The target is the cobalamin biosynthesis protein CbiX from an unclassified Candidatus Omnitrophota organism.

Target sequence, possibly a single domain: MKHFLVVSHGSRSPKTKQEMTALVAKLKEKVRSGQVSYAFLEIESPSIPQAVDNSVKEGAAEIVLVLNFLNPGRHVDEDVPRIVQEAQKKYPKVSFRITQPVGQHSKIVDLFLDMM

Starting nanobody, numbered sequentially along the chain: DVQLQASGGGSVQAGGSLRLSCVASQNISNFYLMGWYRQVPGSQRERVALIYQEGSSYAGSVEGRFTISRDNAKNSIYLQMNNLKPEDSAVYYCRAMNKNDYWGQGTQVTVSS

The predicted pose of the binder on its target:
């Protein structure tokens, strides 16, 4: 029904996917309903289009892109929304949503304070 | 077919405030992204503030001074601009994106020393 895609930039380091796998596993333990997976904007698989295709095959009616970025910028402001536009054309009946980057969430200051 | 009408620009002295408005010709609740960009002659448009269905983001140069907000009932977004500086002088454009990408006509903001 509802699928959450945690979106990251991607890197050439295999540690990036390991970190995302661990984060997604922790999110799955805490989410009350819906599916959680990850996607990468560039370099690594699954790409955002691939993750969307997989979510739709699994019966997603709503897909929420949760942006694992600290800062806004061209990727957050342009690249991700453009990819979502193309996905919406491919799946007209699916509802797509995009969150703010996690670094822009109001709790980010509390997180930094907890680490200090 | 969406029309965006930006307004609220003007001239103000440094330290002053302005509030920009952008009214859409249709329901705004299903846009992935709306926001404000600005442009000075000879430069590319730059992001000022964006609003998502949940949450917002700001350019570093305006964070703490500008606040973006949305009123779905009025099909509008707003940009509250406080503590204005001369470098904030620009034409401000509103943007809305769903399956299509829409831009409003600009509104001029001029901040004098």

All structures and binding effects here are computed, and only experiments could confirm them.

## Design 1

Changing nanobody tyrosine 52 to valine, glutamate 54 to phenylalanine and serine 57 to glycine is predicted to be very harmful. In the starting design, the first incumbent, these CDR2 residues meet the target's Val76 and Thr99 to Pro101 (Tyr52), Arg97 and Gln100 (Glu54), and Pro72 (Ser57). The variant has no reliable placement, perhaps because it sacrifices both a broad ring and the salt bridge to Arg97.

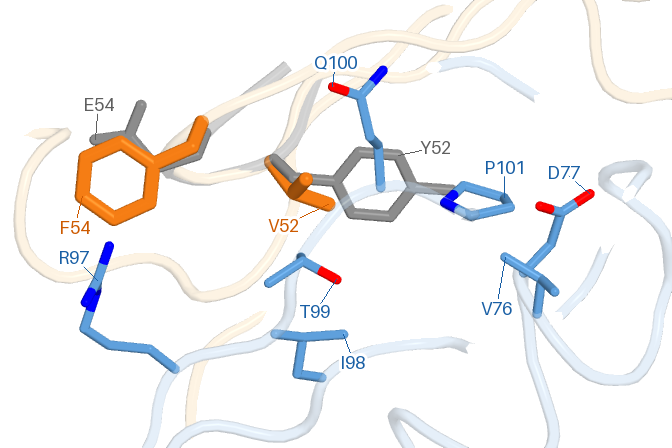
Tyrosine 52 to valine and glutamate 54 to phenylalanine on the earlier pose, with old side chains gray, new ones orange and target residues, including Val76, Arg97 and Gln100, blue. Only one of the repeated predictions is pictured each time, with dashes for its possible hydrogen bonds; the text follows the consensus of the predictions, so the two can differ.

## Design 2

Glycine 55 to asparagine, serine 56 to asparagine and serine 57 to phenylalanine are together predicted to be strongly harmful. The incumbent's Ser56 makes a backbone hydrogen bond to target Gln100, which Gly55 only grazes. Enlarging three consecutive small residues may distort CDR2, but the model is too uncertain to show this.

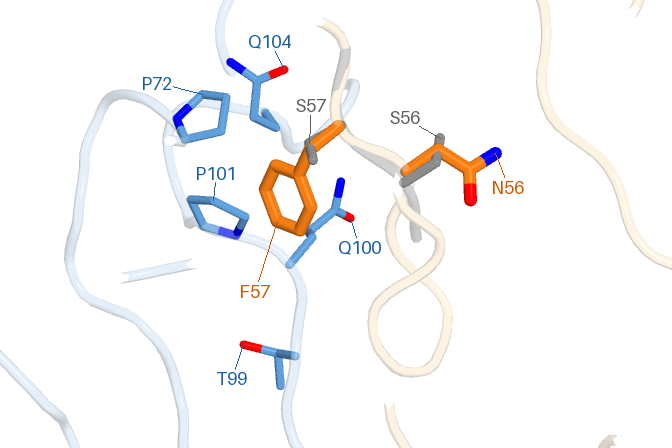
Serine 57 to phenylalanine and serine 56 to asparagine, overlaid on the earlier pose with target Pro72 and Gln100.

## Design 3

The combination of tyrosine 52 to phenylalanine, serine 57 to asparagine and lysine 99 to tyrosine is predicted to be harmful. Phenylalanine keeps the ring at 52 but lacks its hydroxyl, while the CDR3 substitution alters a residue with a backbone hydrogen bond to target Gln85. Without a dependable pose, the cause is unresolved.

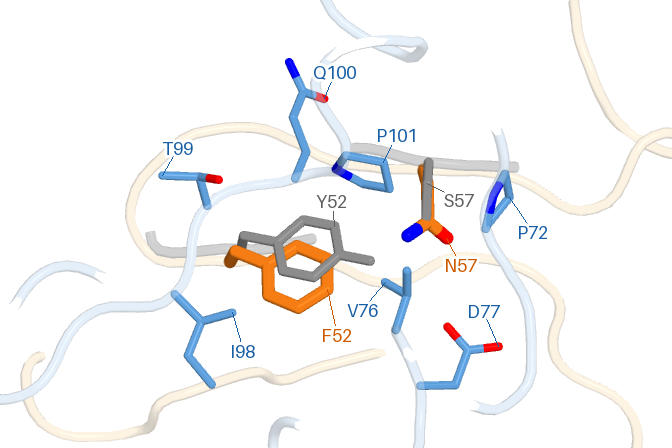
Tyrosine 52 to phenylalanine and serine 57 to asparagine, with target Pro72, Val76 and Gln100.

## Design 4

Replacing three residues, glycine 55 to leucine, asparagine 98 to glutamine and lysine 99 to tyrosine, is predicted to be very harmful. The incumbent's Asn98 and Lys99 both form backbone hydrogen bonds with target Gln85. Such bonds depend on loop shape, which larger side chains might disturb, although no trustworthy complex emerges.

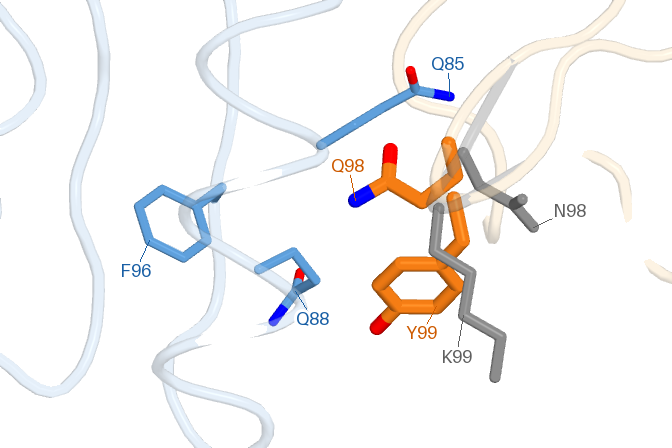
Lysine 99 to tyrosine and asparagine 98 to glutamine, superimposed on the earlier pose with target Gln85 and Gln88.

## Design 5

Serine 56 to glutamine, arginine 95 to methionine and aspartate 101 to leucine form a set predicted to be severely harmful. The incumbent's Arg95 pairs with target Glu78 while lying near the like-charged Arg82, which Asp101 brushes. The variant cannot be placed reliably, and removing both CDR3 charges may suit this charged patch poorly.

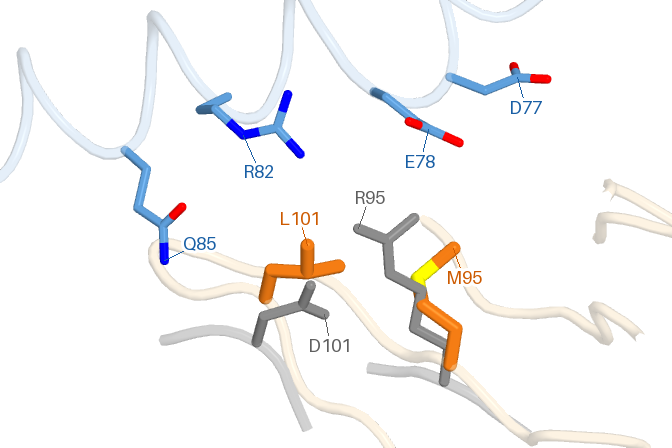
Arginine 95 to methionine and aspartate 101 to leucine, with target Glu78 and Arg82.

## Design 6

With tyrosine 32 to asparagine, asparagine 100 to serine and aspartate 101 to asparagine, the effect is predicted to be very harmful. In CDR1, Tyr32 rests against target Val84, Gln85, Phe96 and Ile98, between a helix and a strand, and hydrogen-bonds to Gln88. A small polar residue probably covers this largely hydrophobic site badly, though the new pose is uncertain.

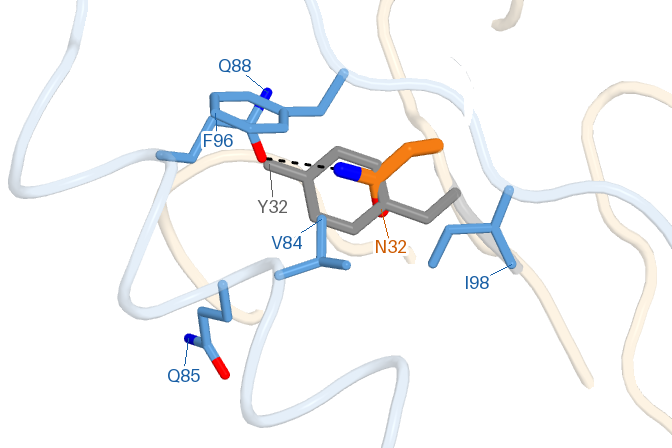
Tyrosine 32 to asparagine, with target Val84, Gln88, Phe96 and Ile98.

## Design 7

Glycine 55 to isoleucine, serine 56 to tryptophan and tyrosine 58 to tryptophan are jointly predicted to be harmful. Apart from Ser56's backbone bond to target Gln100, the original residues only skim Gln100 and Pro72. The added bulk yields no credible binding arrangement, and the contacts do not explain why.

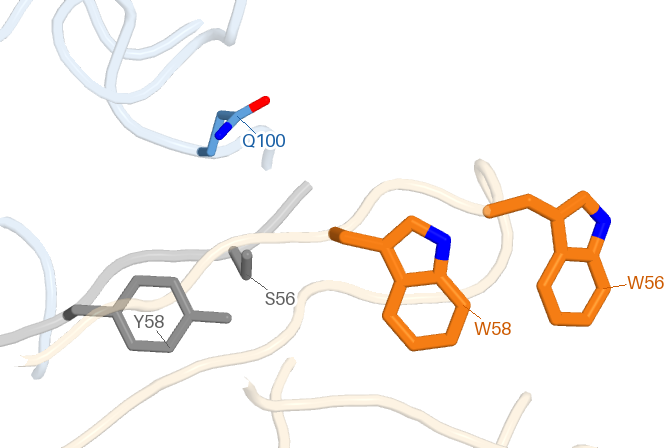
Serine 56 to tryptophan and tyrosine 58 to tryptophan, laid onto the earlier pose with target Gln100.

## Design 8

Changing glycine 55 to phenylalanine, serine 57 to asparagine and tyrosine 58 to arginine is predicted to be harmless, with no clear gain. The nanobody's Phe55 and Glu54 now lean on target Thr99, but Ser56 loses its bond to Gln100, and neither Asn57 nor Arg58 holds a steady contact. These shifts may cancel out, and the incumbent stays.

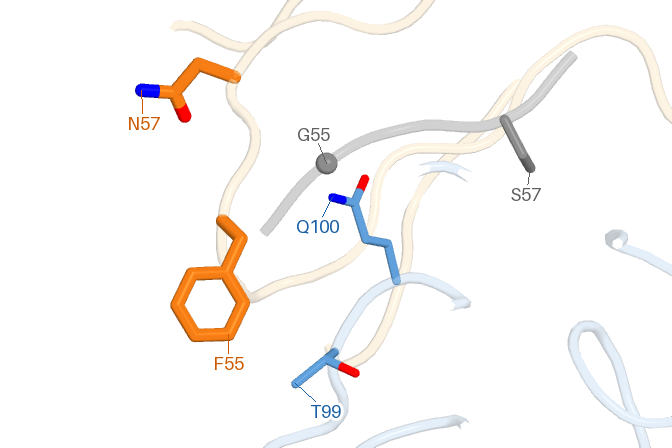
Serine 57 to asparagine and glycine 55 to phenylalanine, with the old binder laid onto the new pose beside target Thr99 and Gln100.

## Design 9

Together, tyrosine 32 to glycine, asparagine 98 to threonine and lysine 99 to tryptophan are predicted to be highly harmful. Glycine leaves nothing to cover target Val84, Phe96 and Ile98, and two CDR3 partners of target Gln85 change with it. Either loss could explain why the model finds no convincing fit.

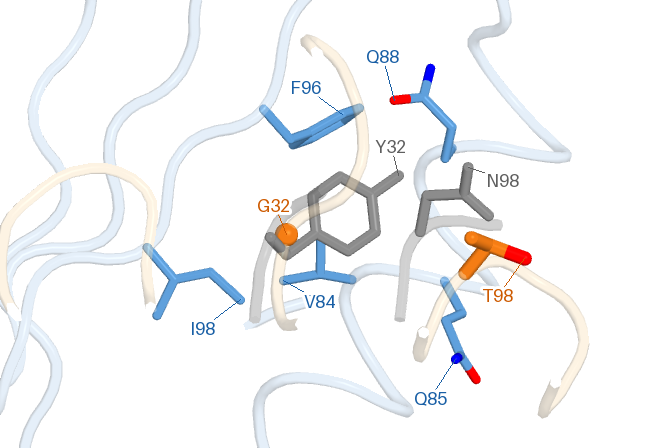
Tyrosine 32 to glycine and asparagine 98 to threonine, with target Val84, Gln85 and Phe96.

## Design 10

The pair serine 57 to asparagine and lysine 99 to serine is predicted to be harmful. The original residues contact target Pro72 and Gln85, respectively, and the variant's position is uncertain. Asn57 is tolerated in design 8, so it does not appear damaging in every setting.

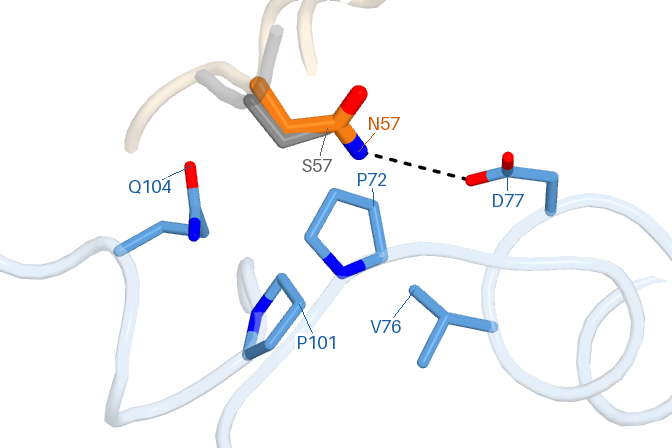
Serine 57 to asparagine, with target Pro72, Val76 and Asp77.

## Design 11

Glycine 55 to threonine with serine 56 to asparagine is predicted to be very harmful. Both positions adjoin target Gln100, and no reliable pose remains. Branched threonine might restrict the CDR2 backbone, but Asn56, shared with design 2, is equally suspect.

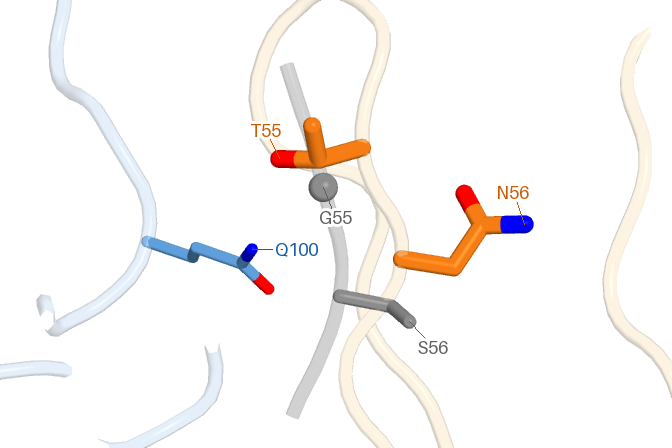
Serine 56 to asparagine and glycine 55 to threonine, with target Gln100.

## Design 12

Making two substitutions, tyrosine 52 to serine and methionine 97 to histidine, is predicted to be strongly harmful. The incumbent's Met97 lies along target Pro81, Arg82 and Gln85, while Tyr52 covers Val76 and the Thr99 to Pro101 loop. Both replacements reduce nonpolar surface, a plausible reason that the complex is poorly defined.

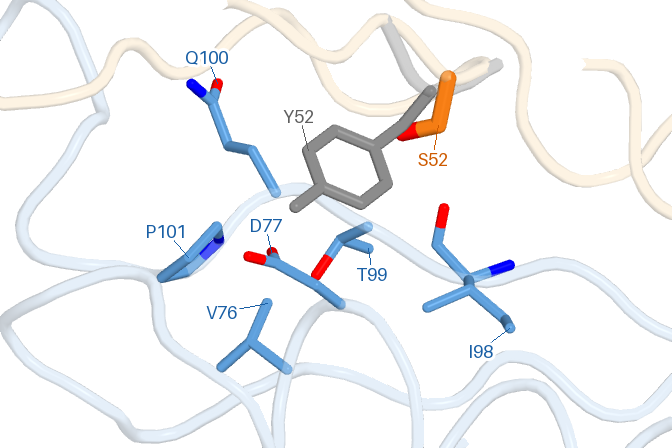
Tyrosine 52 to serine, placed on the earlier pose with target Val76 and Thr99 to Pro101.

## Design 13

Tyrosine 32 to phenylalanine with serine 56 to tyrosine is predicted to be helpful. Phe32 gives up the hydrogen bond to target Gln88 but keeps the contacts with Val84, Gln85, Phe96 and Ile98, suggesting that the ring matters more than the hydroxyl. Tyr56 retains the backbone bond to target Gln100.

Elsewhere, the nanobody's Tyr52 trades target Pro101 for Ile98, Glu54 reaches Thr99, Lys99 reaches Lys89, and Met97 leaves Arg82. Neither substitution can be credited alone, and both pass into the new incumbent.

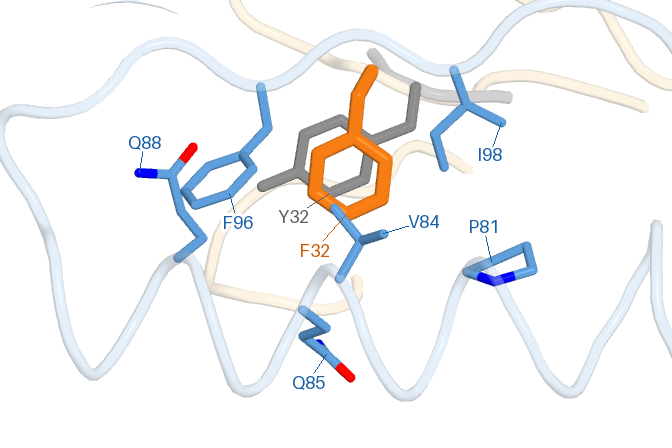
Tyrosine 32 to phenylalanine, with target Val84, Gln88, Phe96 and Ile98.

## Design 14

Combining serine 57 to asparagine, lysine 99 to serine and asparagine 100 to glycine is predicted to be helpful. Asn57 keeps the hydrogen bond to target Asp77 that Ser57 makes in the incumbent, and adds contact with Pro72. Ser99 preserves the backbone bond to target Gln85 and the contacts with Gln88 and Lys89, while position 100 stays marginal. Glu54 loses its hold on target Thr99 and Gln100.

Removing a positive charge beside target Lys89 may help, yet the substitutions at 57 and 99 are unfavorable in design 10. The difference presumably lies in Gly100 or the Phe32 and Tyr56 background. All three substitutions join the incumbent.

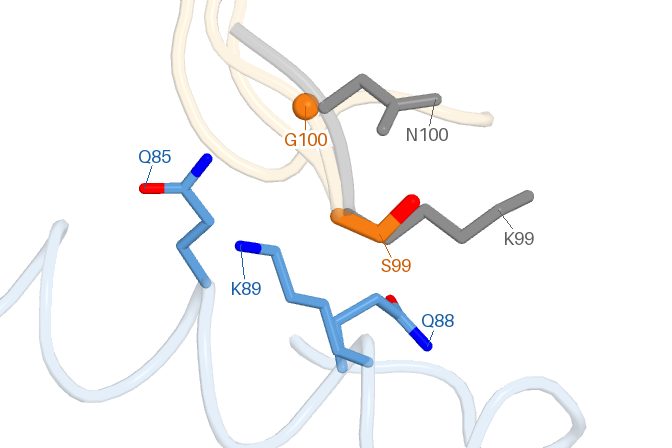
Lysine 99 to serine and asparagine 100 to glycine, with target Gln85, Gln88 and Lys89.

## Design 15

Tyrosine 52 to phenylalanine, tyrosine 56 to aspartate and asparagine 57 to arginine are collectively predicted to be very harmful. Phe52 gains target Val76 and keeps Gln100 but loses Ile98 and Thr99. Asp56 loses the backbone bond to Gln100, and Arg95 parts from target Glu78. Arg57 forms a salt bridge with target Asp77, which apparently cannot offset the other changes.

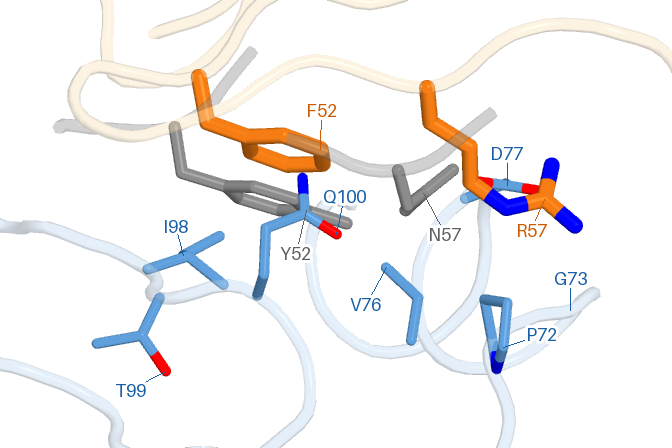
Tyrosine 52 to phenylalanine and asparagine 57 to arginine, with target Pro72, Val76, Asp77 and Gln100.

## Design 16

Changing glutamate 54 to threonine, asparagine 98 to threonine and aspartate 101 to valine is predicted to be severely harmful. All three original residues have only glancing contacts in the incumbent, so these do not explain the loss of a dependable pose. The branched replacements may alter loop shape.

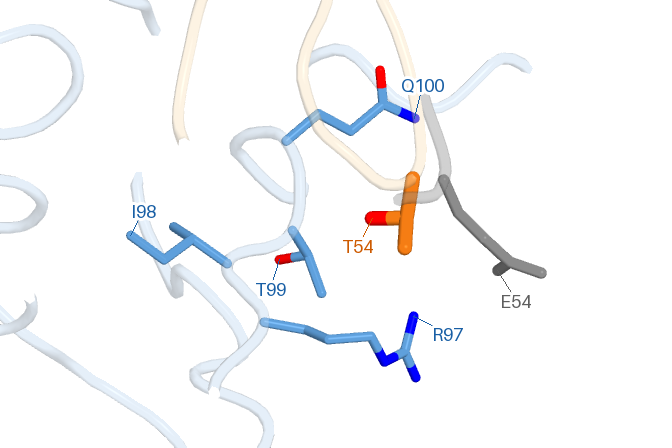
Glutamate 54 to threonine, with target Arg97, Thr99 and Gln100.

## Design 17

The set tyrosine 52 to serine, asparagine 98 to leucine and serine 99 to glutamine is predicted to be very harmful. Serine is probably too short to replace Tyr52 against target Ile98, Thr99 and Gln100. The CDR3 changes near target Gln85 may also contribute, and the uncertain model cannot separate them.

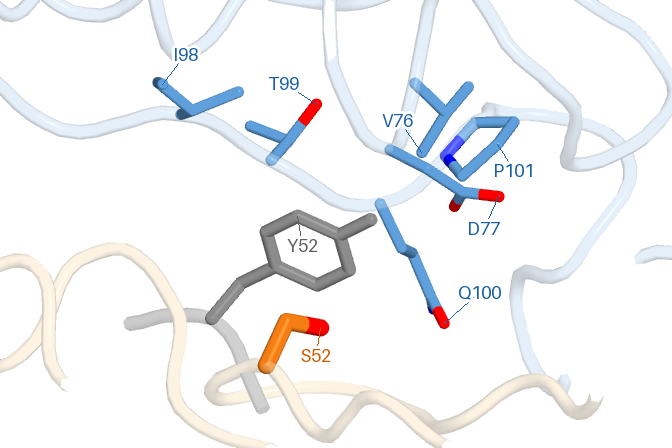
Tyrosine 52 to serine, with target Ile98, Thr99 and Gln100.

## Design 18

Phenylalanine 32 to threonine, glycine 55 to asparagine and aspartate 101 to glycine are together predicted to be highly harmful. The incumbent's Phe32 spans target Pro81, Val84, Gln85, Phe96 and Ile98, which threonine is unlikely to manage. As with the other nonaromatic residues tried here, always alongside further substitutions, no reliable complex results.

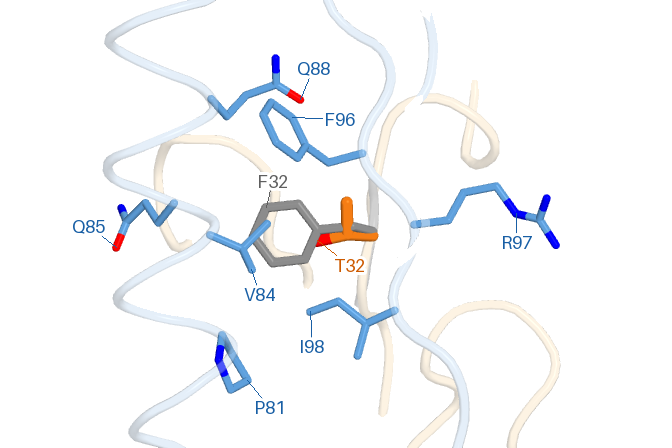
Phenylalanine 32 to threonine, overlaid on the earlier pose with target Pro81, Val84, Phe96 and Ile98.

## Design 19

Changing leucine 50 to isoleucine, glutamate 54 to serine and tyrosine 56 to alanine is predicted to be helpful. Ile50 sits against target Asp77 as leucine does, while Ser54 and Ala56 merely brush Gln100. Position 56 loses its backbone bond to Gln100, and Arg95 loses its salt bridge with target Glu78. The contacts therefore do not explain the gain, although smaller side chains may let CDR2 settle more easily. All three substitutions are kept.

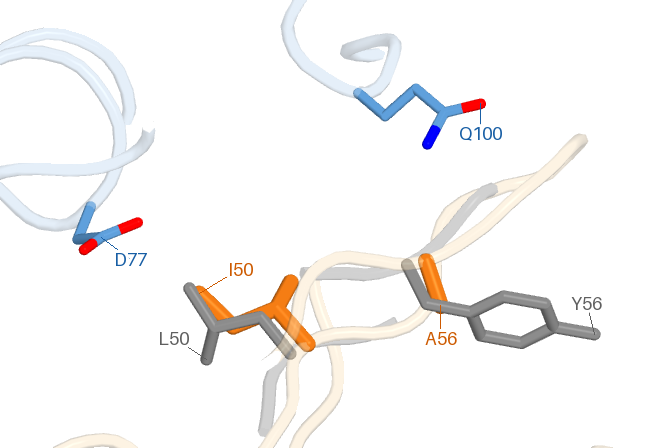
Tyrosine 56 to alanine and leucine 50 to isoleucine, with target Asp77 and Gln100.

## What the predictions favor

Design 19 is the best overall, with a confidently modelled interface and a large predicted improvement over the start. It carries Phe32, Ile50, Ser54, Ala56, Asn57, Ser99 and Gly100.

Final sequence: DVQLQASGGGSVQAGGSLRLSCVASQNISNFFLMGWYRQVPGSQRERVAIIYQSGANYAGSVEGRFTISRDNAKNSIYLQMNNLKPEDSAVYYCRAMNSGDYWGQGTQVTVSS

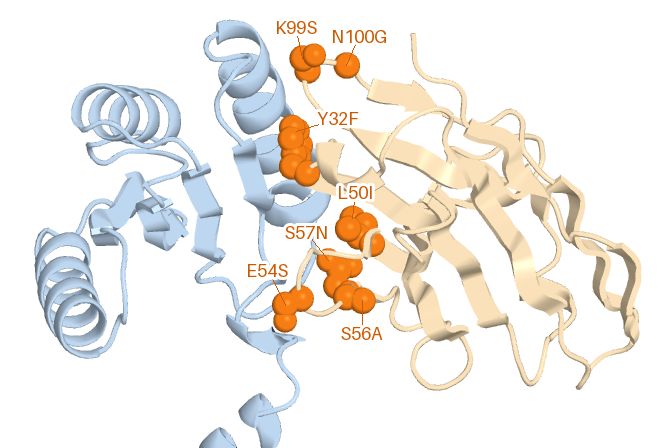
The final complex, with the target pale blue, the binder pale orange and side chains that differ from the start as orange spheres.

Because substitutions are tested in groups, preferences at single positions are inferences. The predictions favor an aromatic ring at nanobody position 32, over target Pro81, Val84, Phe96 and Ile98, and tyrosine at 52, against the Thr99 to Pro101 loop. Flexible, nonpolar Met97 lines the target helix at Pro81, Arg82 and Gln85.

Polar and charged residues complete the modelled interface. The nanobody's Arg47 pairs with target Asp77, Asp101 pairs with Arg82, Gln53 hydrogen-bonds to Arg97, and Ser99 makes a backbone bond to Gln85. Small residues suffice at nanobody positions 54 to 56, with Asn57 beside target Pro72.

The predictions argue against small side chains at nanobody positions 32 and 52, and against replacing Asn98 or Asp101, since every design that does so fares much worse. They also give no support to adding a salt bridge at the expense of the surrounding fit.